Interviewer: How does a small protein grip a surface where greasy side chains sit among charges and exposed backbone groups that water can already satisfy? That is the problem at this site on bis(5'-nucleosyl)-tetraphosphatase [asymmetrical].

The target sequence is METSAGVVLVNFGSVLLLQHPGGGHWDFPKGHIEEGESYEESALRELSEESGISDARIIDGFRERTEYTYTRKGRERNKQVFWFIAQTEVMSVTLSHEHEQYAWLEWDAADERLTHEGPRRVLRAAQTWLNEHNLS

The starting minibinder, 67 residues long, is RARLTEDMTLDEVWRELRRLYLEAPPDSPAMRAVFREQRVIVVPGGSPEAQARARDAIVEIAARRLQ

The predicted pose of the binder on its target:
Amino acid sequence: METSAGVVLVNFGSVLLLQHPGGGHWDFPKGHIEEGESYEESALRELSEESGISDARIIDGFRERTEYTYTRKGRERNKQVFWFIAQTEVMSVTLSHEHEQYAWLEWDAADERLTHEGPRRVLRAAQTWLNEHNLS
Amino acid sequence: RARLTEDMTLDEVWRELRRLYLEAPPDSPAMRAVFREQRVIVVPGGSPEAQARARDAIVEIAARRLQ
């Protein structure tokens, strides 16, 4: 079981999405957890590595999980991702070589841009949670 | 009291717009229109040039809606 952590990074009514290379799919910032880190710490570290944004903070009380399978060398493998909401006031992004473009998108546009259903479910859950807590 | 100038960075413009939104009346149609129109900011490659173009697009939207 592969485990990653990621963030729905909110900046004033918009969320950050990153595009994978070669005109690939759009997704939230995420990456593999590291020993010695909480999942929240791993999510913020990966955010910083992928986007250059280090001035972000986790909002307490939201946590989601997605799981999916993929095939590598003829074998199925399982991956799970733990998702958090983070906030920032920084819009400027310095992309790592792992991503081709970035976008700040309001909720409906992000839903349209996201490629896979798992991240779309996370987006909707985060939006609902923020609205219910008057944080959106 | 909005002051959006050509020498501001993307982050500086965004910070000013956020301040104006938070200070506006809760049902300000102009401020809501600004943020609905800016809803797709795609920055190819993330270069300084691409970020400058994104900054300019935001400033143009704000100029149309907040005047």

Designer: Every structure and binding effect here is predicted by computation, not measured. Each step is compared with the baseline, the best design so far.

Interviewer: Does the binder with Phe35Arg and Gln51Glu bind more tightly than the starting design?

Designer: No, it is predicted to bind far less tightly, with no reliable pose. Originally, Phe35 rests against target Phe12, while Gln51 hydrogen-bonds to target Ser92, Tyr102 and the Val93 backbone. Both replacements put charge against neutral partners, and either could be responsible.

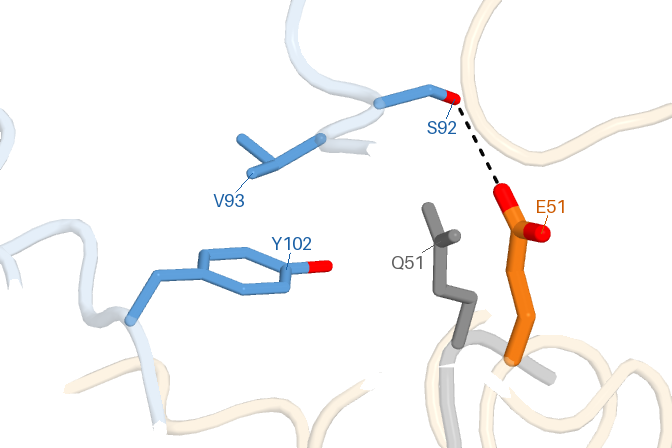
Gln51Glu near target Ser92, Val93 and Tyr102, with the old side chain gray, the new one orange and target residues blue. In every panel, a dashed line is a polar contact in that particular model; only those that persist from model to model count as bonds in the text.

Interviewer: Do Leu22Glu, Val40Ser and Ile41Val improve binding?

Designer: No, they make predicted binding worse and leave the pose uncertain. In the baseline, Leu22 touches target Phe12, Val40 touches target Leu105, and Ile41 shares a backbone hydrogen bond with target Trp104. A carboxylate may suit the aromatic ring poorly, but this step cannot separate the three.

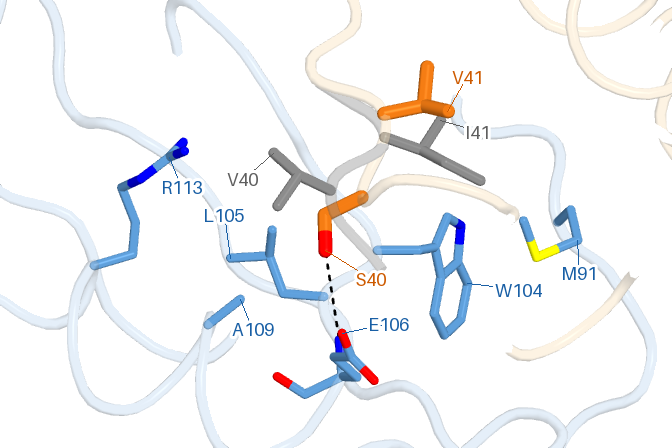
Ile41Val and Val40Ser near target Met91, Trp104 and Leu105.

Interviewer: How is binding affected by Val40Ala, Val43Pro and Gly45Leu?

Designer: Very negatively in the prediction, and no clear pose emerges. The binder's loop normally pairs backbones with the target, Val43 with target Tyr102 and Gly45 with target Glu100. Proline has no amide hydrogen to donate and leucine lacks glycine's flexibility, so that pairing may suffer.

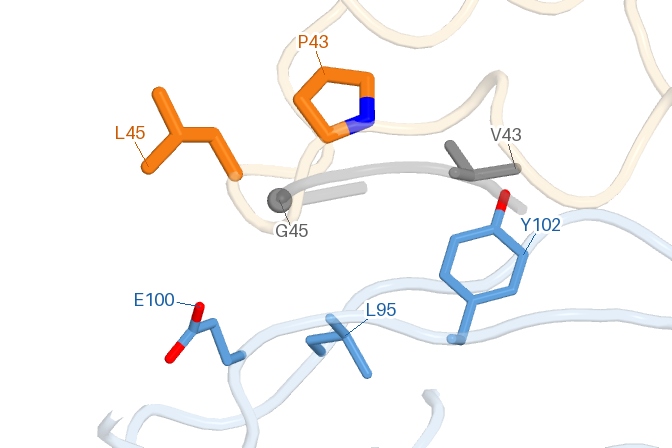
Gly45Leu and Val43Pro near target Leu95, Glu100 and Tyr102.

Interviewer: Does Phe35Arg alone give tighter binding?

Designer: No, modelled binding is far weaker, with no dependable pose. This replacement in the second helix is enough by itself. I infer that target Phe12 needs a nonpolar neighbor to shield it from water, a job that charged arginine does poorly.

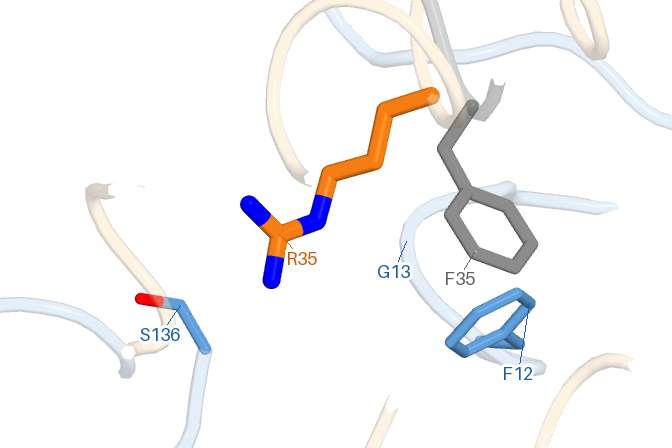
Phe35Arg near target Phe12 and Gly13.

Interviewer: Do Arg39Asn, Val42Gln and Gln51Ile improve binding?

Designer: No, predicted binding is much worse, and the new contacts are unclear. Arg39 ordinarily lies against target Glu106, their backbones hydrogen-bonded, and Val42 covers target Ala103. Glutamine makes that small greasy contact polar, while isoleucine cannot form Gln51's side-chain hydrogen bonds. Any of the three could contribute.

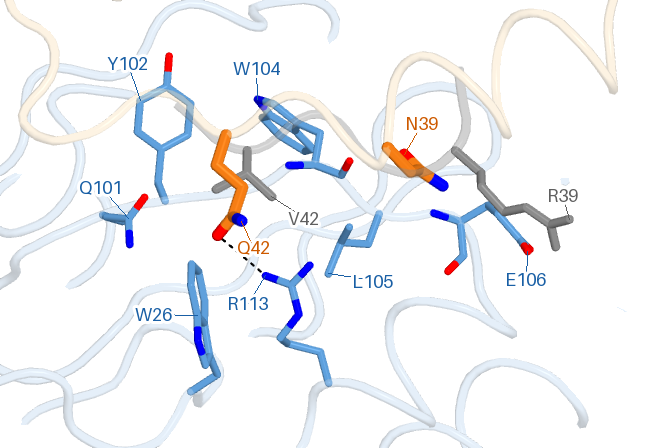
Arg39Asn and Val42Gln near target Trp26, Gln101 and Glu106.

Interviewer: What do Tyr21Ile and Val42Asp do to binding?

Designer: They are predicted to harm it greatly, leaving no trustworthy pose. Tyr21, on the first helix, is another ring against target Phe12. Isoleucine may cover it less well, and aspartate beside target Ala103 may pay a price for shedding water.

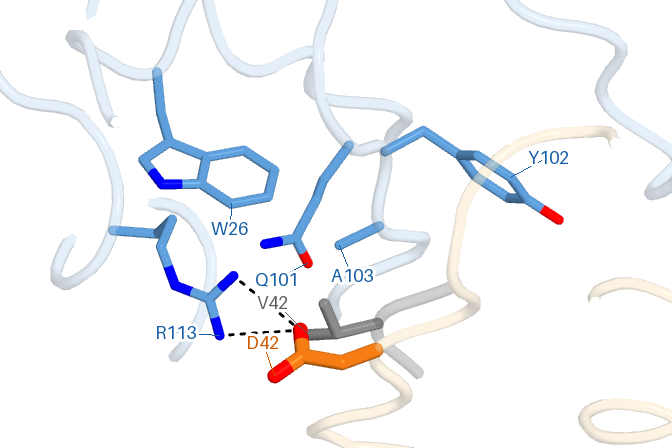
Val42Asp near target Trp26, Gln101 and Ala103.

Interviewer: Does the variant with Val43Leu and Gly46Leu bind more tightly?

Designer: No, far less tightly by prediction, and its placement is uncertain. Val43 sits against target Tyr102, while Gly46 only grazes target Val93, Leu95 and Tyr102. The loop may run too close to the target to accommodate both leucines.

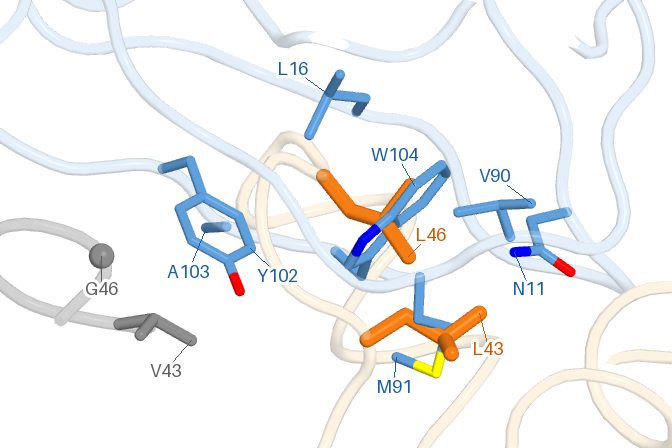
Val43Leu and Gly46Leu, laid onto the earlier design's pose, near target Met91, Tyr102 and Trp104.

Interviewer: Do Glu6Pro, Ser47Thr and Gln51Asn improve binding?

Designer: Yes, predicted binding improves, and all three enter the baseline. The shorter Asn51 gives up the hydrogen bond to target Ser92 but still touches it, and keeps those to target Val93 and Tyr102. Thr47 now brushes target Val93, and Gly46 gains a backbone hydrogen bond with target Leu95. Binder position 6 has no lasting contact either way. The loop may settle closer, though no single replacement can take the credit.

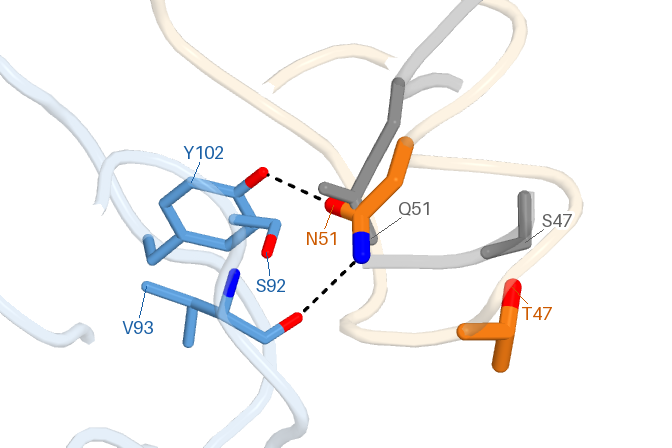
Gln51Asn and Ser47Thr near target Ser92, Val93 and Tyr102.

Interviewer: How is binding affected by Leu22Phe and Phe35Gln?

Designer: Very negatively, according to the prediction, with no settled pose. Both original side chains meet target Phe12. Glutamine, like arginine, probably covers it poorly, and a ring at binder position 22 does not rescue the design.

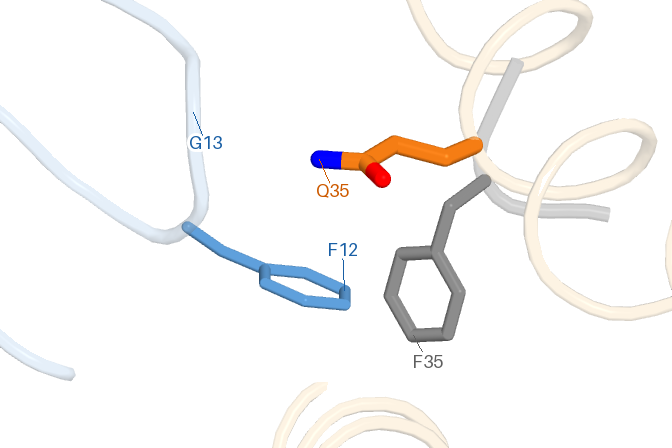
Phe35Gln near target Phe12 and Gly13.

Interviewer: Do Trp14Ser and Asn51His give tighter binding than the baseline?

Designer: No, binding is predicted to be weaker. Trp14 spans target Asn11, Phe12 and Met91 and hydrogen-bonds to that asparagine, whereas serine reaches only the methionine. His51 keeps Asn51's hydrogen bonds and Arg39 gains contact with target Ser14, but Gly46 loses its bond to target Leu95. Losing the broad indole is a plausible cause.

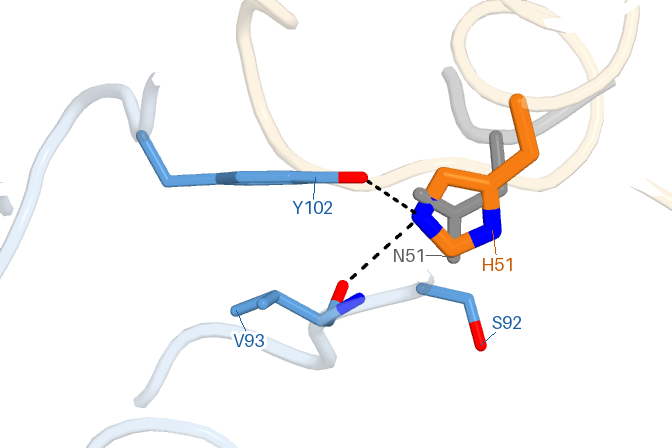
Asn51His near target Ser92, Val93 and Tyr102.

Interviewer: Do Asp11His, Arg39Met and Asn51Gln help?

Designer: No, they make computed binding much worse, and the pose is unresolved. Asp11 hydrogen-bonds to the backbone of target Met91 and Ser92 and to that serine's side chain, a network histidine is unlikely to reproduce. Changing the neighbor of target Glu106 and restoring the binder's Gln51 may also cost something.

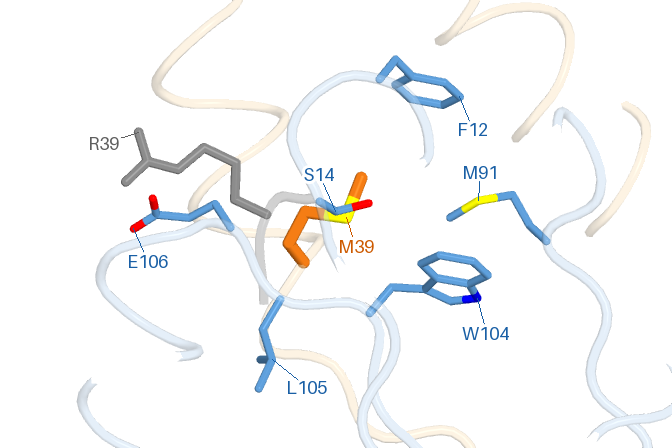
Arg39Met near target Phe12, Ser14 and Glu106.

Interviewer: How does binding respond to Leu10Phe and Val43Glu?

Designer: It is predicted to fall sharply, with no reliable placement. Leu10 fits against target Met91 and Ser92, where a rigid ring may be awkward. Glutamate brings charge to the spot where valine meets target Tyr102.

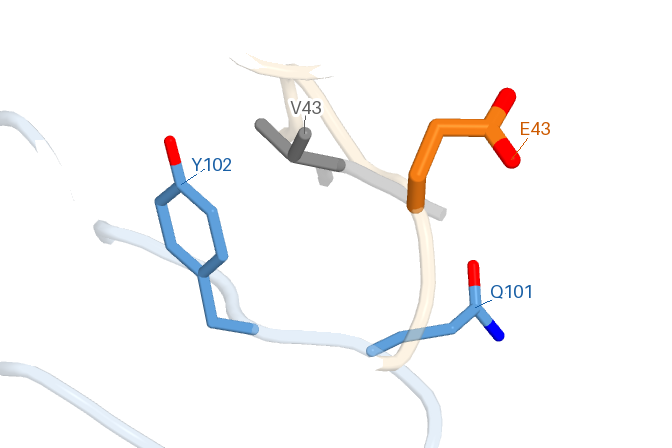
Val43Glu, laid onto the earlier design's pose, near target Gln101 and Tyr102.

Interviewer: Does the Val59Ile variant bind more tightly?

Designer: Yes, it is predicted to, and it becomes the baseline. Neither residue at this third-helix position touches the target consistently, so contacts do not explain the gain. The extra carbon might improve the binder's own packing.

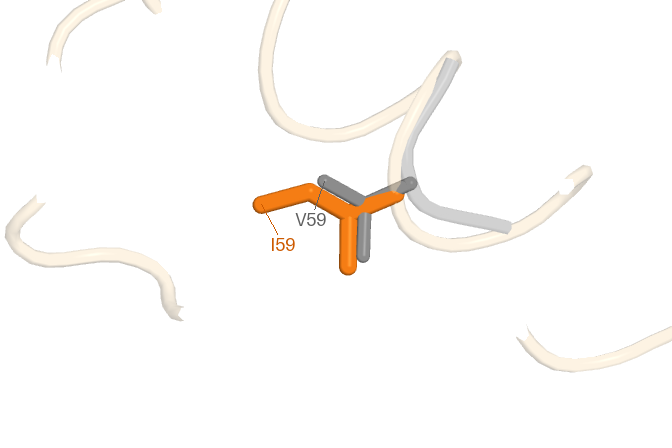
Val59Ile, with no target residue close enough to be drawn.

Interviewer: Do Leu10Phe, Ile41Phe and Val42Ala improve binding?

Designer: No, modelled binding is much worse. Phe10 keeps target Met91 but loses Ser92, and Ala42 keeps target Trp26 but loses Ala103. Ile41 touches target Met91 and bonds to the target's Trp104 backbone, whereas Phe41 merely skims the strand. Binder Arg39, Val40 and Ile58 lose interactions too, suggesting that the altered shapes unseat their neighbors.

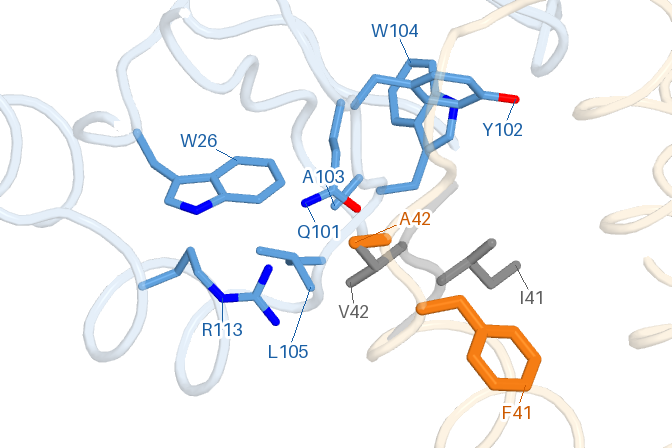
Val42Ala and Ile41Phe near target Trp26, Ala103 and Trp104.

Interviewer: How is binding affected by Phe35Arg, Ile41Pro and Val43Phe?

Designer: Very negatively in the prediction, with no convincing pose. Phe35Arg is already damaging alone. In addition, proline removes an amide hydrogen where the binder pairs with target Trp104, and phenylalanine may crowd target Tyr102.

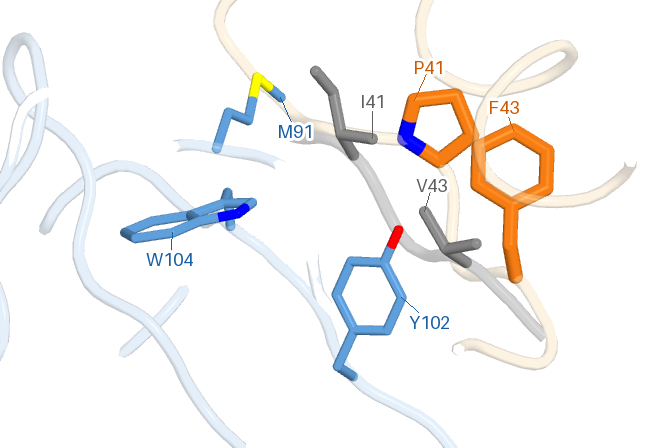
Val43Phe and Ile41Pro near target Met91, Tyr102 and Trp104.

Interviewer: Does the variant with Arg39Lys, Val43Pro and Asn51Glu hold on more tightly?

Designer: No, it is expected to bind far less tightly, and its contacts are uncertain. Lysine preserves the charge beside target Glu106. However, proline may disrupt backbone pairing with target Tyr102, and glutamate cannot donate hydrogen bonds as the Asn51 side chain can.

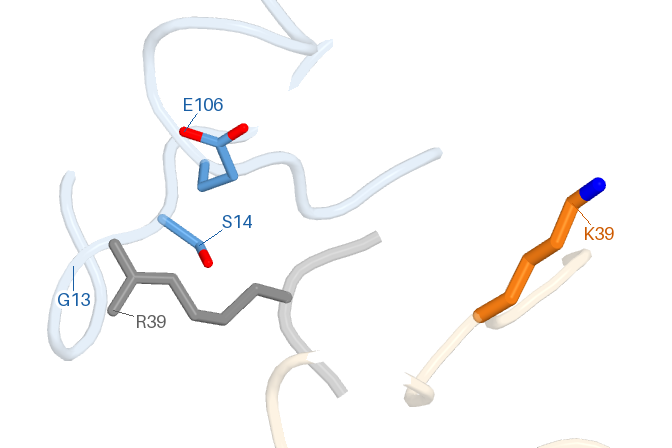
Arg39Lys, laid onto the earlier design's pose, near target Gly13, Ser14 and Glu106.

Interviewer: Do Arg39Phe, Pro44Asp and Ile58Leu improve binding?

Designer: No, they worsen predicted binding. Phe39 spreads over target Gly13, Ser14, Leu105 and Glu106. Asp44 and Leu58 retain contact with target Gln101 and Met91, respectively, and Val42 also reaches that glutamine. Yet the backbone bonds to target Glu106 and Trp104 disappear, as does packing by Val40 and Ile41. The new contacts apparently fail to compensate.

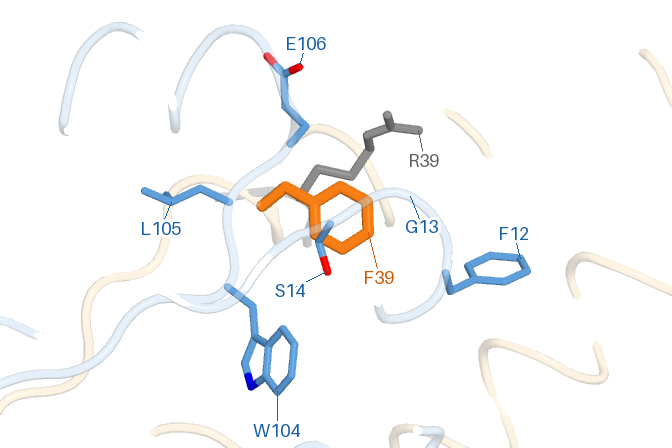
Arg39Phe near target Gly13, Ser14, Leu105 and Glu106.

Interviewer: How is binding affected by Ala2Leu and Val40Ser?

Designer: Positively, by prediction, and both join the baseline. Binder position 2 has no stable target contact before or after, and Ser40 lets go of target Leu105. Arg39 trades its backbone bond with target Glu106 for a hydrogen bond to the target's Phe12 backbone. Val42 gains target Gln101, while Ile41 loses target Met91 and Trp104. These exchanges do not clearly explain the gain. Val40Ser also appears in an earlier losing step, so the accompanying changes seem to matter.

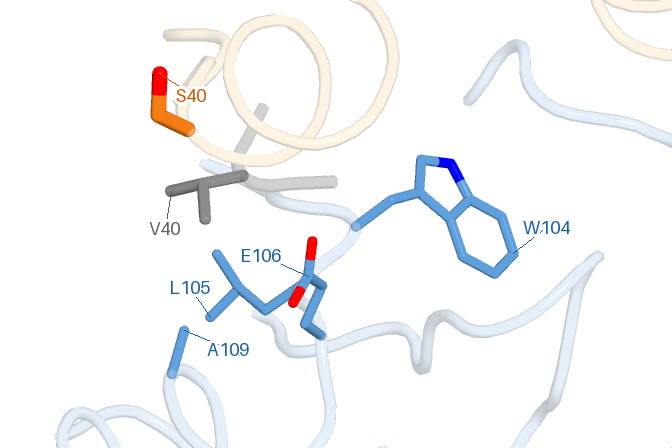
Val40Ser near target Trp104, Leu105 and Glu106.

Interviewer: Do Leu10Met, Arg39Thr and Val43Ala give tighter binding?

Designer: No, predicted binding is far weaker. Met10 loses target Ser92, and Thr39 touches target Leu105 and Glu106 without arginine's bond to target Phe12. Ala43 keeps its interactions with target Tyr102, but Pro44, Gly46 and Asn51 lose theirs with target Gln101, Leu95 and Ser92, respectively. The loop may have shifted.

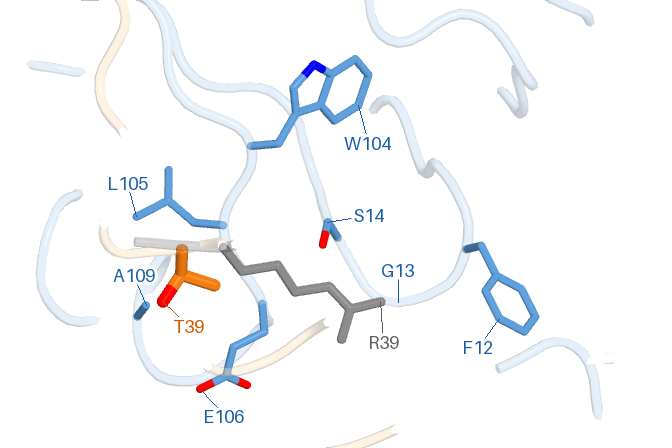
Arg39Thr near target Phe12, Leu105 and Glu106.

Interviewer: Which design comes out best overall?

Designer: The one carrying Ala2Leu, Glu6Pro, Val40Ser, Ser47Thr, Gln51Asn and Val59Ile. It is predicted to bind far better than the start, with a confidently modelled interface.

Its sequence is RLRLTPDMTLDEVWRELRRLYLEAPPDSPAMRAVFREQRSIVVPGGTPEANARARDAIIEIAARRLQ

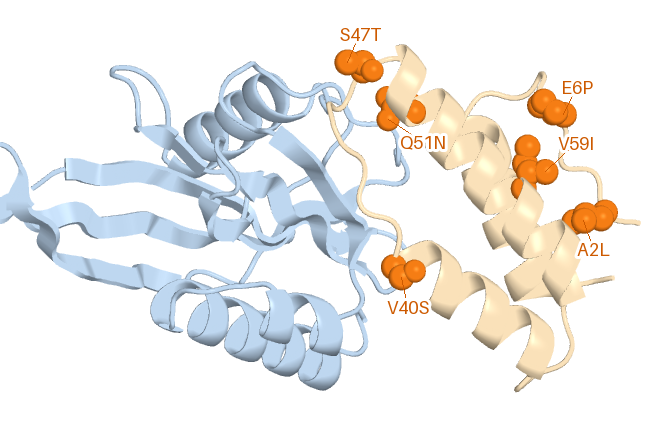
The whole final complex, with the target pale blue, the binder pale orange and side chains that differ from the start as orange spheres.

Interviewer: What does this target want from a binder?

Designer: The predictions favor a nonpolar cover for target Phe12, built from binder Trp14, Tyr21, Leu22 and Phe35, with the firmest evidence for Phe35. At its rim, binder Arg18 forms a salt bridge with target Glu89, and binder Arg39 reaches the target's backbone. Around target Met91 and Ser92, they favor aliphatic side chains at binder positions 10 and 58, a carboxylate at 11 and a short amide at 51.

They also favor a loop that pairs backbones with the target, with valines at binder positions 42 and 43 and glycines at 45 and 46. The contacts of binder positions 40 and 41 appear dispensable, and positions away from the interface can help. The predictions argue against polar replacements for binder Phe35, shrinking binder Trp14, and adding charge, bulky side chains or new prolines to the loop's pairing stretch, although most of those warnings rest on combined replacements.